Interviewer: The target is a GrpB family protein from Halioglobus, possibly a single domain of it: MQLYQSSDFTDAADVAQQRIAVLLPDAVVEEIGATSIPGALTKGDVDIFVGVSEASFELSVNVLCSNGFAPKVDTLQTDELRMLESDDKNMDLACQVVVLGSRYDFFREFRDRLIADPSLVEAYNEVKLGHIHLPHKDYRDAKAEFIERVLYSS

The starting minibinder is: SDEDERVYERALKNPRLGRAIARVFAQAKREGWKFPRLLAELRRALQREGMSEADIRRVERFLAPVHADNREVMANHLGDRSTPEQRRQ

Backbone model:
Amino acid sequence: MQLYQSSDFTDAADVAQQRIAVLLPDAVVEEIGATSIPGALTKGDVDIFVGVSEASFELSVNVLCSNGFAPKVDTLQTDELRMLESDDKNMDLACQVVVLGSRYDFFREFRDRLIADPSLVEAYNEVKLGHIHLPHKDYRDAKAEFIERVLYSS
Amino acid sequence: SDEDERVYERALKNPRLGRAIARVFAQAKREGWKFPRLLAELRRALQREGMSEADIRRVERFLAPVHADNREVMANHLGDRSTPEQRRQ
Repeated sequence: MQLYQSSDFTDAADVAQQRIAVLLPDAVVEEIGATSIPGALTKGDVDIFVGVSEASFELSVNVLCSNGFAPKVDTLQTDELRMLESDDKNMDLACQVVVLGSRYDFFREFRDRLIADPSLVEAYNEVKLGHIHLPHKDYRDAKAEFIERVLYSS
Repeated sequence: SDEDERVYERALKNPRLGRAIARVFAQAKREGWKFPRLLAELRRALQREGMSEADIRRVERFLAPVHADNREVMANHLGDRSTPEQRRQ
């Protein structure tokens, strides 16, 4: 696995965000994940947060699935969270469809805390670089531990 | 299970138990407790309020899967998403 600078994906992420916002004008549509954080290292996968009401959740998923997205196999799916992967072969793009106010509504908070604190970006990058040569499970676990500390420590 | 969740939800609605739970979660957030410590402190608080050992175990069985789901989202949904092949490792 290789890591890239988040800035390499800015234009692709902006285009993806606009495409999705047009499809769901009432949703909160924002870039999230490492590509949205200046100075962060990323695998190059672009993630778009799609925040919706509980009442509109399944309709919003259906709109996206009618427009080039599909539920990603082997991912957590609930009535408040759905990851949808794009069929675009030239970009690793997913929507993270989240019920606003649900227990999954923390993607933007993580992004914002790292944007506000460059030392956290440096620490995040160090976690990734320190685990990139290990089994992917160890990489995932270390990343999740860091994210949990950021979100739930003051 | 549905039963585990119902026990937890009844505890939240009980004035004494609900306040005890709320205080533990608030302290955990302020002090940055990891989940095992949160559970240990929650157990102690529920014991002090007289909740049965069986009901405390139900609360613990409900909360552990919730925490596991949140960790999976942190690991796989917040960028650097795993391929199906990587998840099988």

Designer: All structures here are predicted, and every binding outcome is computed from them rather than measured.

Interviewer: Summarise what Q86->R in the binder means for binding.

Designer: Predicted binding is reduced. Q86, in the binder's fifth helix, rests against target H136, and with arginine there the complex cannot be placed reliably. Repulsion from nearby target K43 is a possible cause. The starting design remains the reference.

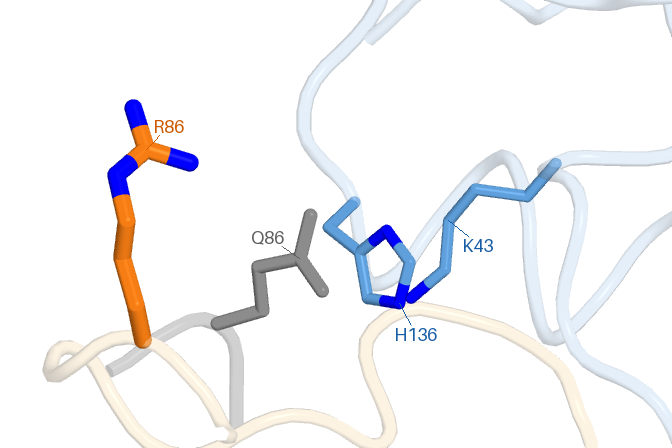
Q86->R overlaid on the reference pose near target K43 and H136, with the old side chain gray, the new one orange and target residues blue. Here and below, any dashes link polar atoms that lie close in one sampled model; the text goes by what most predictions agree on, which may be fewer bonds.

Interviewer: Is A75->E enhancing, neutral or detrimental?

Designer: Neutral, by prediction. A75, in the binder's fourth helix, touches target R140 and hydrogen-bonds through its backbone to target K143. Glutamate keeps both and forms a salt bridge with R140, but it sits near the negative target D141, and binder E72 loses its own bridge to R140. The gains and losses may cancel, and the mutation is not kept.

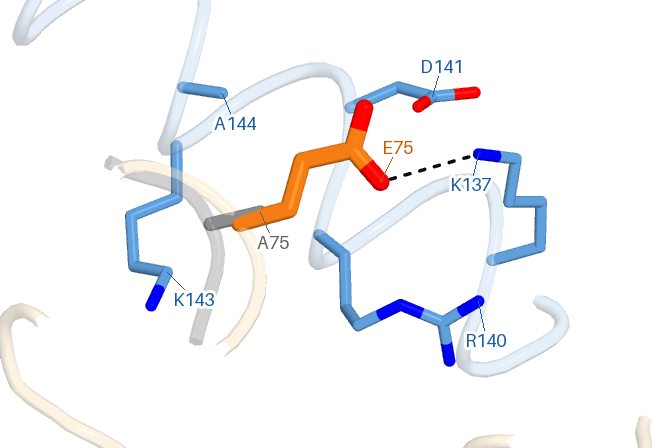
A75->E beside target R140, D141, K143 and A144.

Interviewer: Explain what D69->F does to binding.

Designer: It severely impairs predicted binding, so aspartate stays. D69, also in the fourth helix, lies against target L76. A ring might seem a good partner for leucine, yet no dependable binding mode emerges. The added bulk or lost charge could matter, but the original contact does not settle which.

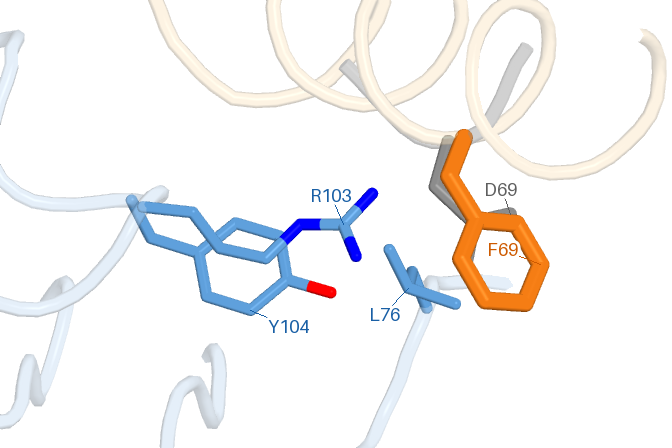
D69->F near target L76, R103 and Y104.

Interviewer: Does D80->K give the target a stronger partner than the reference?

Designer: No, a far weaker one is predicted, and it is dropped. D80, in the loop after the fourth helix, makes a salt bridge with target K128 and hydrogen-bonds to target Y139 and the backbone of target K43. With lysine, the binder's placement becomes uncertain. Reversing the charge among the target's lysines probably breaks this network, outweighing any relief from the like charge of target D45.

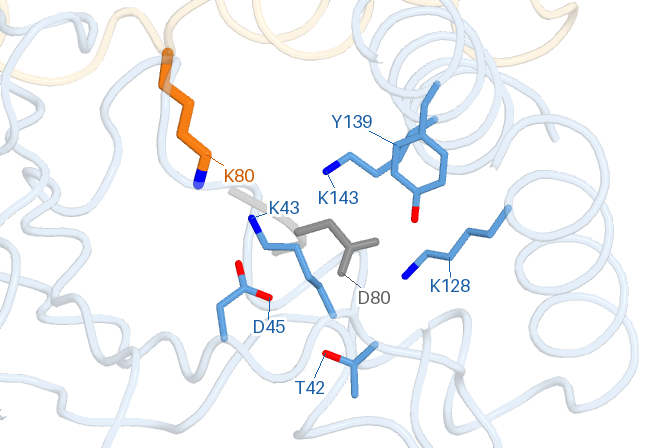
D80->K overlaid on the reference pose among target K43, D45, K128, Y139 and K143.

Interviewer: What is the consequence of R87->K?

Designer: Reduced binding is predicted, so arginine stays. R87, in the fifth helix, leans on target D74 and hydrogen-bonds to its backbone, despite the nearby positive charge of target K72. Lysine preserves the charge but yields no trustworthy arrangement of the complex. That suggests arginine's reach or its broad hydrogen-bonding tip matters.

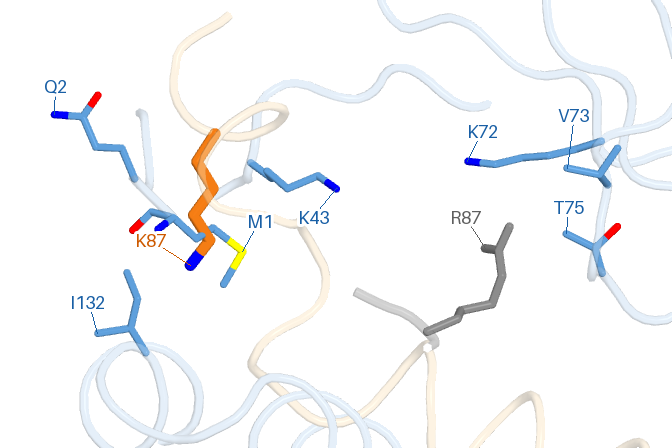
R87->K overlaid on the reference pose near target K72, V73 and T75.

Interviewer: How would you classify N70->L?

Designer: Enhancing, according to the prediction. In the fourth helix, N70 only grazes target R103, Y104 and F106. Leucine settles against R103 and Y104, probably because a nonpolar side chain suits the arginine's hydrocarbon stem and the tyrosine ring. Binder E5 also gains a salt bridge with R103, though binder E72 loses its bridge to target R140. This variant becomes the reference.

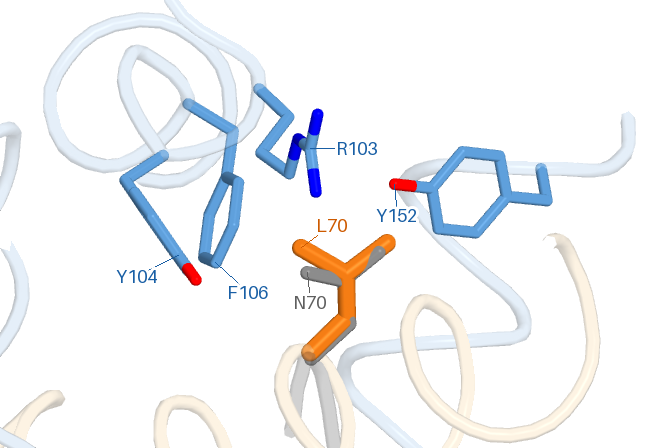
N70->L beside target R103, Y104 and F106.

Interviewer: What does Q86->E do to the binder?

Designer: It enhances predicted binding. Glutamate retains glutamine's contact with target H136 and adds a salt bridge to target K43, while binder E72 regains target R140. Since arginine fares worse at this position, the likely lesson is that a negative charge suits the neighbouring lysine. The reference now carries N70->L + Q86->E.

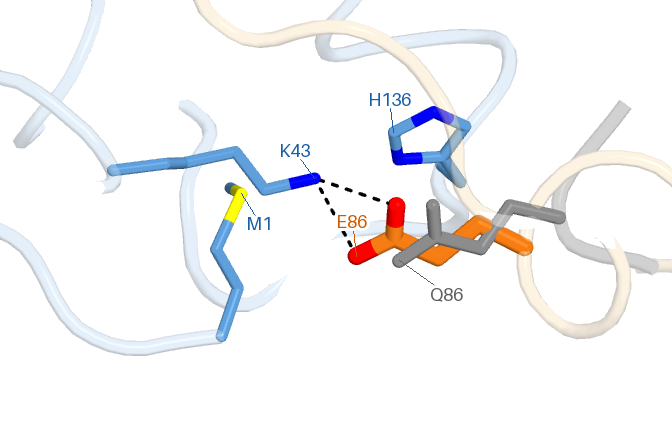
Q86->E beside target K43 and H136.

Interviewer: Does A75->S make a stronger partner?

Designer: No, an equivalent one is predicted, and the reference is unchanged. Serine touches target R140 and keeps the backbone bond to target K143, just as alanine does. Its hydroxyl finds no partner of its own, so it seems to add little.

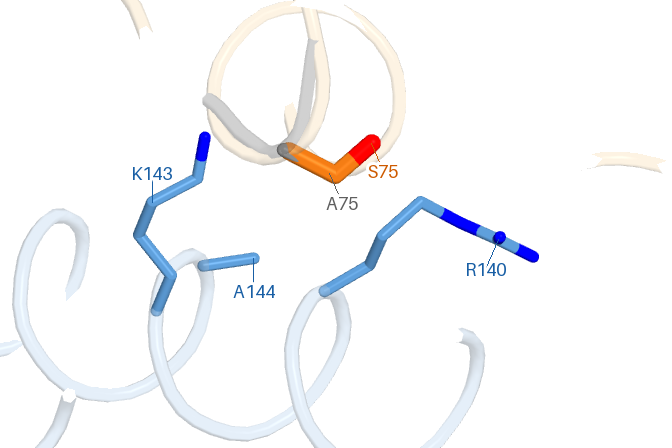
A75->S near target R140, K143 and A144.

Interviewer: And the consequence of A75->R?

Designer: Sharply reduced binding is predicted, so alanine stays. Arginine gains a salt bridge with target D141, but brings its positive charge up against target R140. The position's backbone bond to target K143 disappears, as does binder E72's bridge to R140. Glutamate is tolerated here, so charge is a likelier problem than length alone.

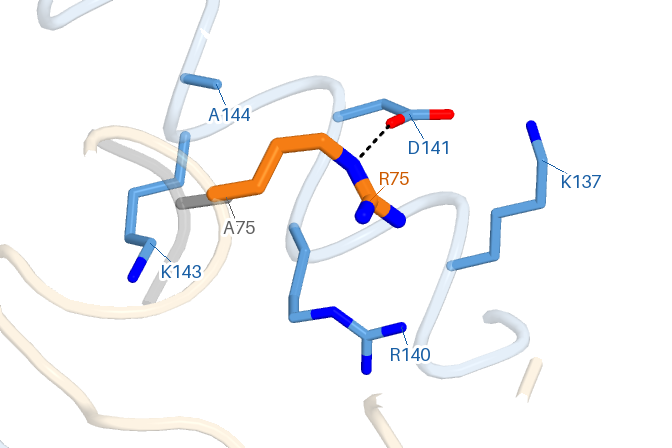
A75->R among target R140, D141, K143 and A144.

Interviewer: Which class does A75->G fall into?

Designer: It is predicted to be neutral and is not adopted. Glycine gives up the contact with target R140 but preserves the backbone bond to target K143. Every tolerated residue at this position keeps that bond, which suggests it matters more than alanine's methyl group.

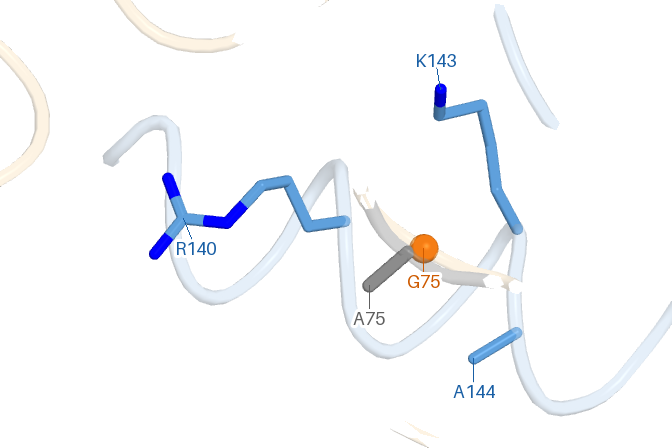
A75->G near target R140, K143 and A144.

Interviewer: Explain the effect of L78->P.

Designer: It impairs predicted binding. L78, just past the fourth helix, nestles among target F106, F107, F110 and I147. Proline keeps F107 but shifts toward target I32, G33, D47 and Q96, while binder H77 leaves target L81 and M83 for F110 and I147. The short, rigid ring apparently rearranges the loop and serves this hydrophobic patch less well. Leucine stays.

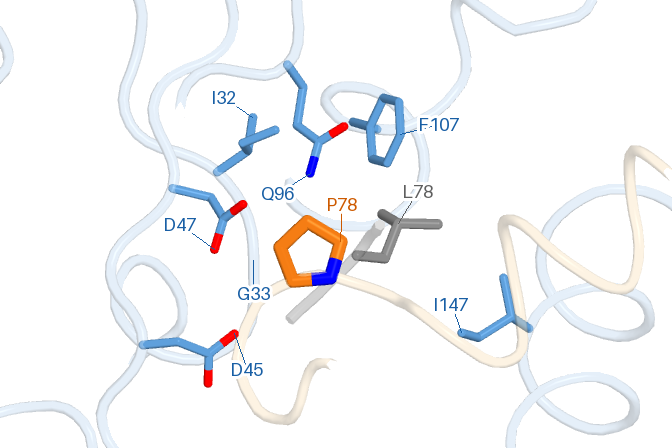
L78->P among target I32, G33, D47, Q96, F107 and I147.

Interviewer: Does S82->R improve on the reference?

Designer: No, it makes a much weaker predicted partner and is discarded. In the same loop, S82 hydrogen-bonds to target H136 and R140. Arginine loses those bonds and instead engages target K72 and D74, forming a salt bridge with the latter. Binder L78 also loses touch with target F106. The long side chain probably displaces the loop, at a cost the new bridge cannot repay.

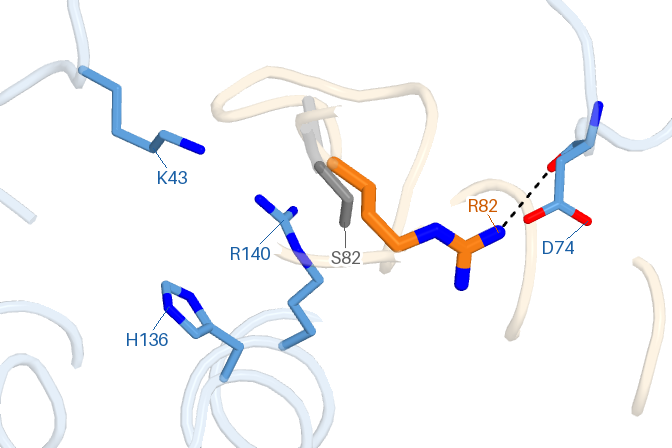
S82->R near target K43, D74, H136 and R140.

Interviewer: Summarise the outcome of M74->F.

Designer: Predicted binding is reduced, so methionine stays. From the fourth helix, M74 fits against target F106, A144, I147, E148 and Y152. Phenylalanine keeps these and also reaches target L151, while binder R71 loses its hydrogen bond to the backbone of target D141. The contacts do not clearly explain the decline, though flexible methionine may fit better than a stiff ring.

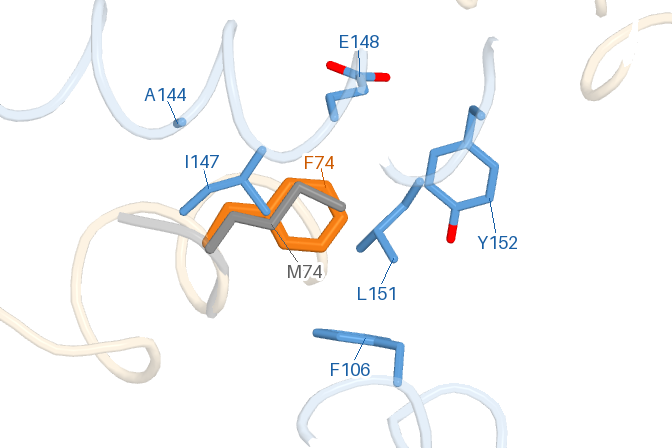
M74->F among target F106, A144, I147, E148, L151 and Y152.

Interviewer: Is P65->N enhancing, neutral or detrimental?

Designer: Enhancing in the prediction, and it joins the reference. Neither residue at this fourth-helix position makes lasting contact with the target, and binder D80 even loses a backbone bond to target K143, so the contacts do not account for the gain. Removing proline might let the helix sit more comfortably, but that is conjecture.

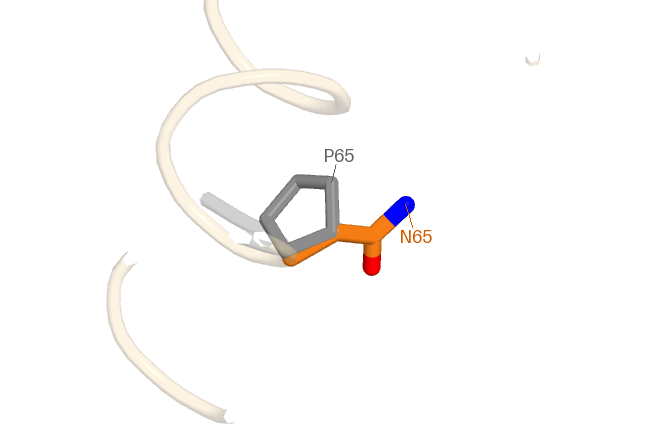
P65->N, with no target residue close enough to be drawn.

Interviewer: What does R71->L do to binding?

Designer: It impairs predicted binding and is not kept. R71, in the fourth helix, forms salt bridges with target E145 and E148, hydrogen-bonds to the backbone of target D141 and lies along target A144. Leucine merely brushes A144 and E148. It appears to lack both the reach and the charge for this acidic stretch.

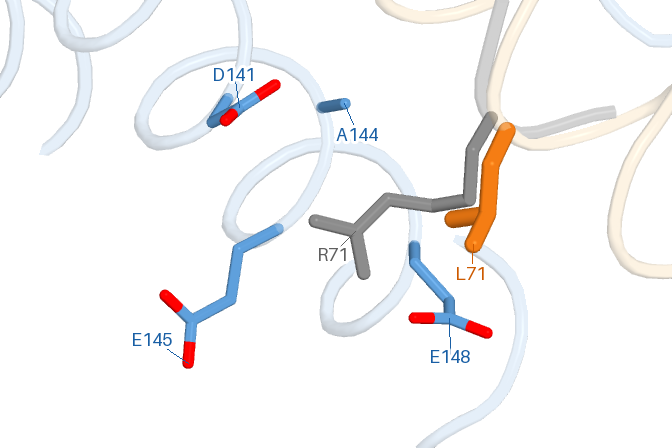
R71->L beside target D141, A144, E145 and E148.

Interviewer: Does R71->F give the target a stronger partner?

Designer: No, a weaker one is predicted, so arginine stays. Phenylalanine does lie against target D141, A144 and E145, but cannot replace arginine's salt bridges or hydrogen bond. Both nonpolar replacements lose ground, which suggests that covering this surface is no substitute for complementing its charge.

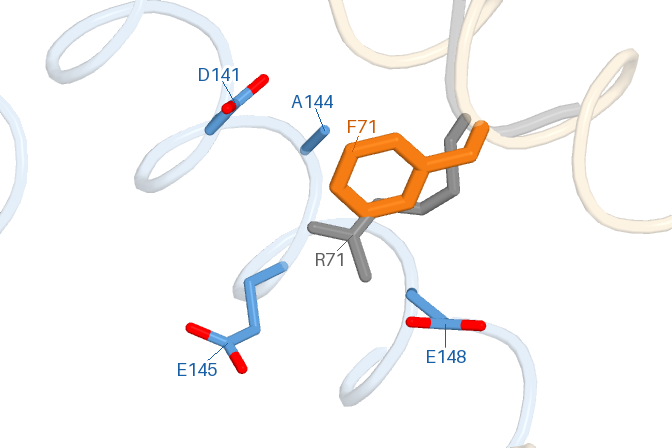
R71->F beside target D141, A144, E145 and E148.

Interviewer: Which design is best overall?

Designer: The one carrying N70->L + Q86->E + P65->N. It is predicted to bind far better than the start, and its interface is modelled with confidence. Its sequence is: SDEDERVYERALKNPRLGRAIARVFAQAKREGWKFPRLLAELRRALQREGMSEADIRRVERFLANVHADLREVMANHLGDRSTPEERRQ

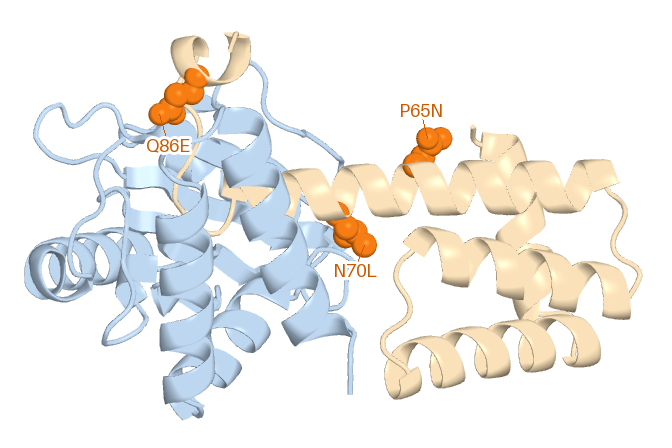
The whole final complex, with the target pale blue, the binder pale orange and the side chains that differ from the start as orange spheres.

Interviewer: What does this target want from a binder?

Designer: The predictions favor a hydrophobic core supplied by the binder's fourth helix and the following loop. Leucine at 70 covers target R103 and Y104, while binder V73, M74 and L78 meet the patch around target F106, F107 and I147.

Around that core, they favor matched charges: binder R71 for target E145 and E148, D80 for target K128, and E86 for target K43. Binder R81 bridges target D45, D47 and D92, and binder H77 hydrogen-bonds to target Q96, though no step tests either. Small, polar S82 suits target H136. Binder position 75 accepts alanine, serine, glycine or glutamate, all of which keep its backbone bond to target K143. Asparagine is preferred to proline at 65, for reasons that remain unclear.

In the binder, the predictions argue against positive charge at 75, 80, 82 or 86, nonpolar residues at 71, phenylalanine at 69 or 74, proline at 78 and lysine in place of R87. A new salt bridge or wider contact does not reliably help when established interactions are lost along the way.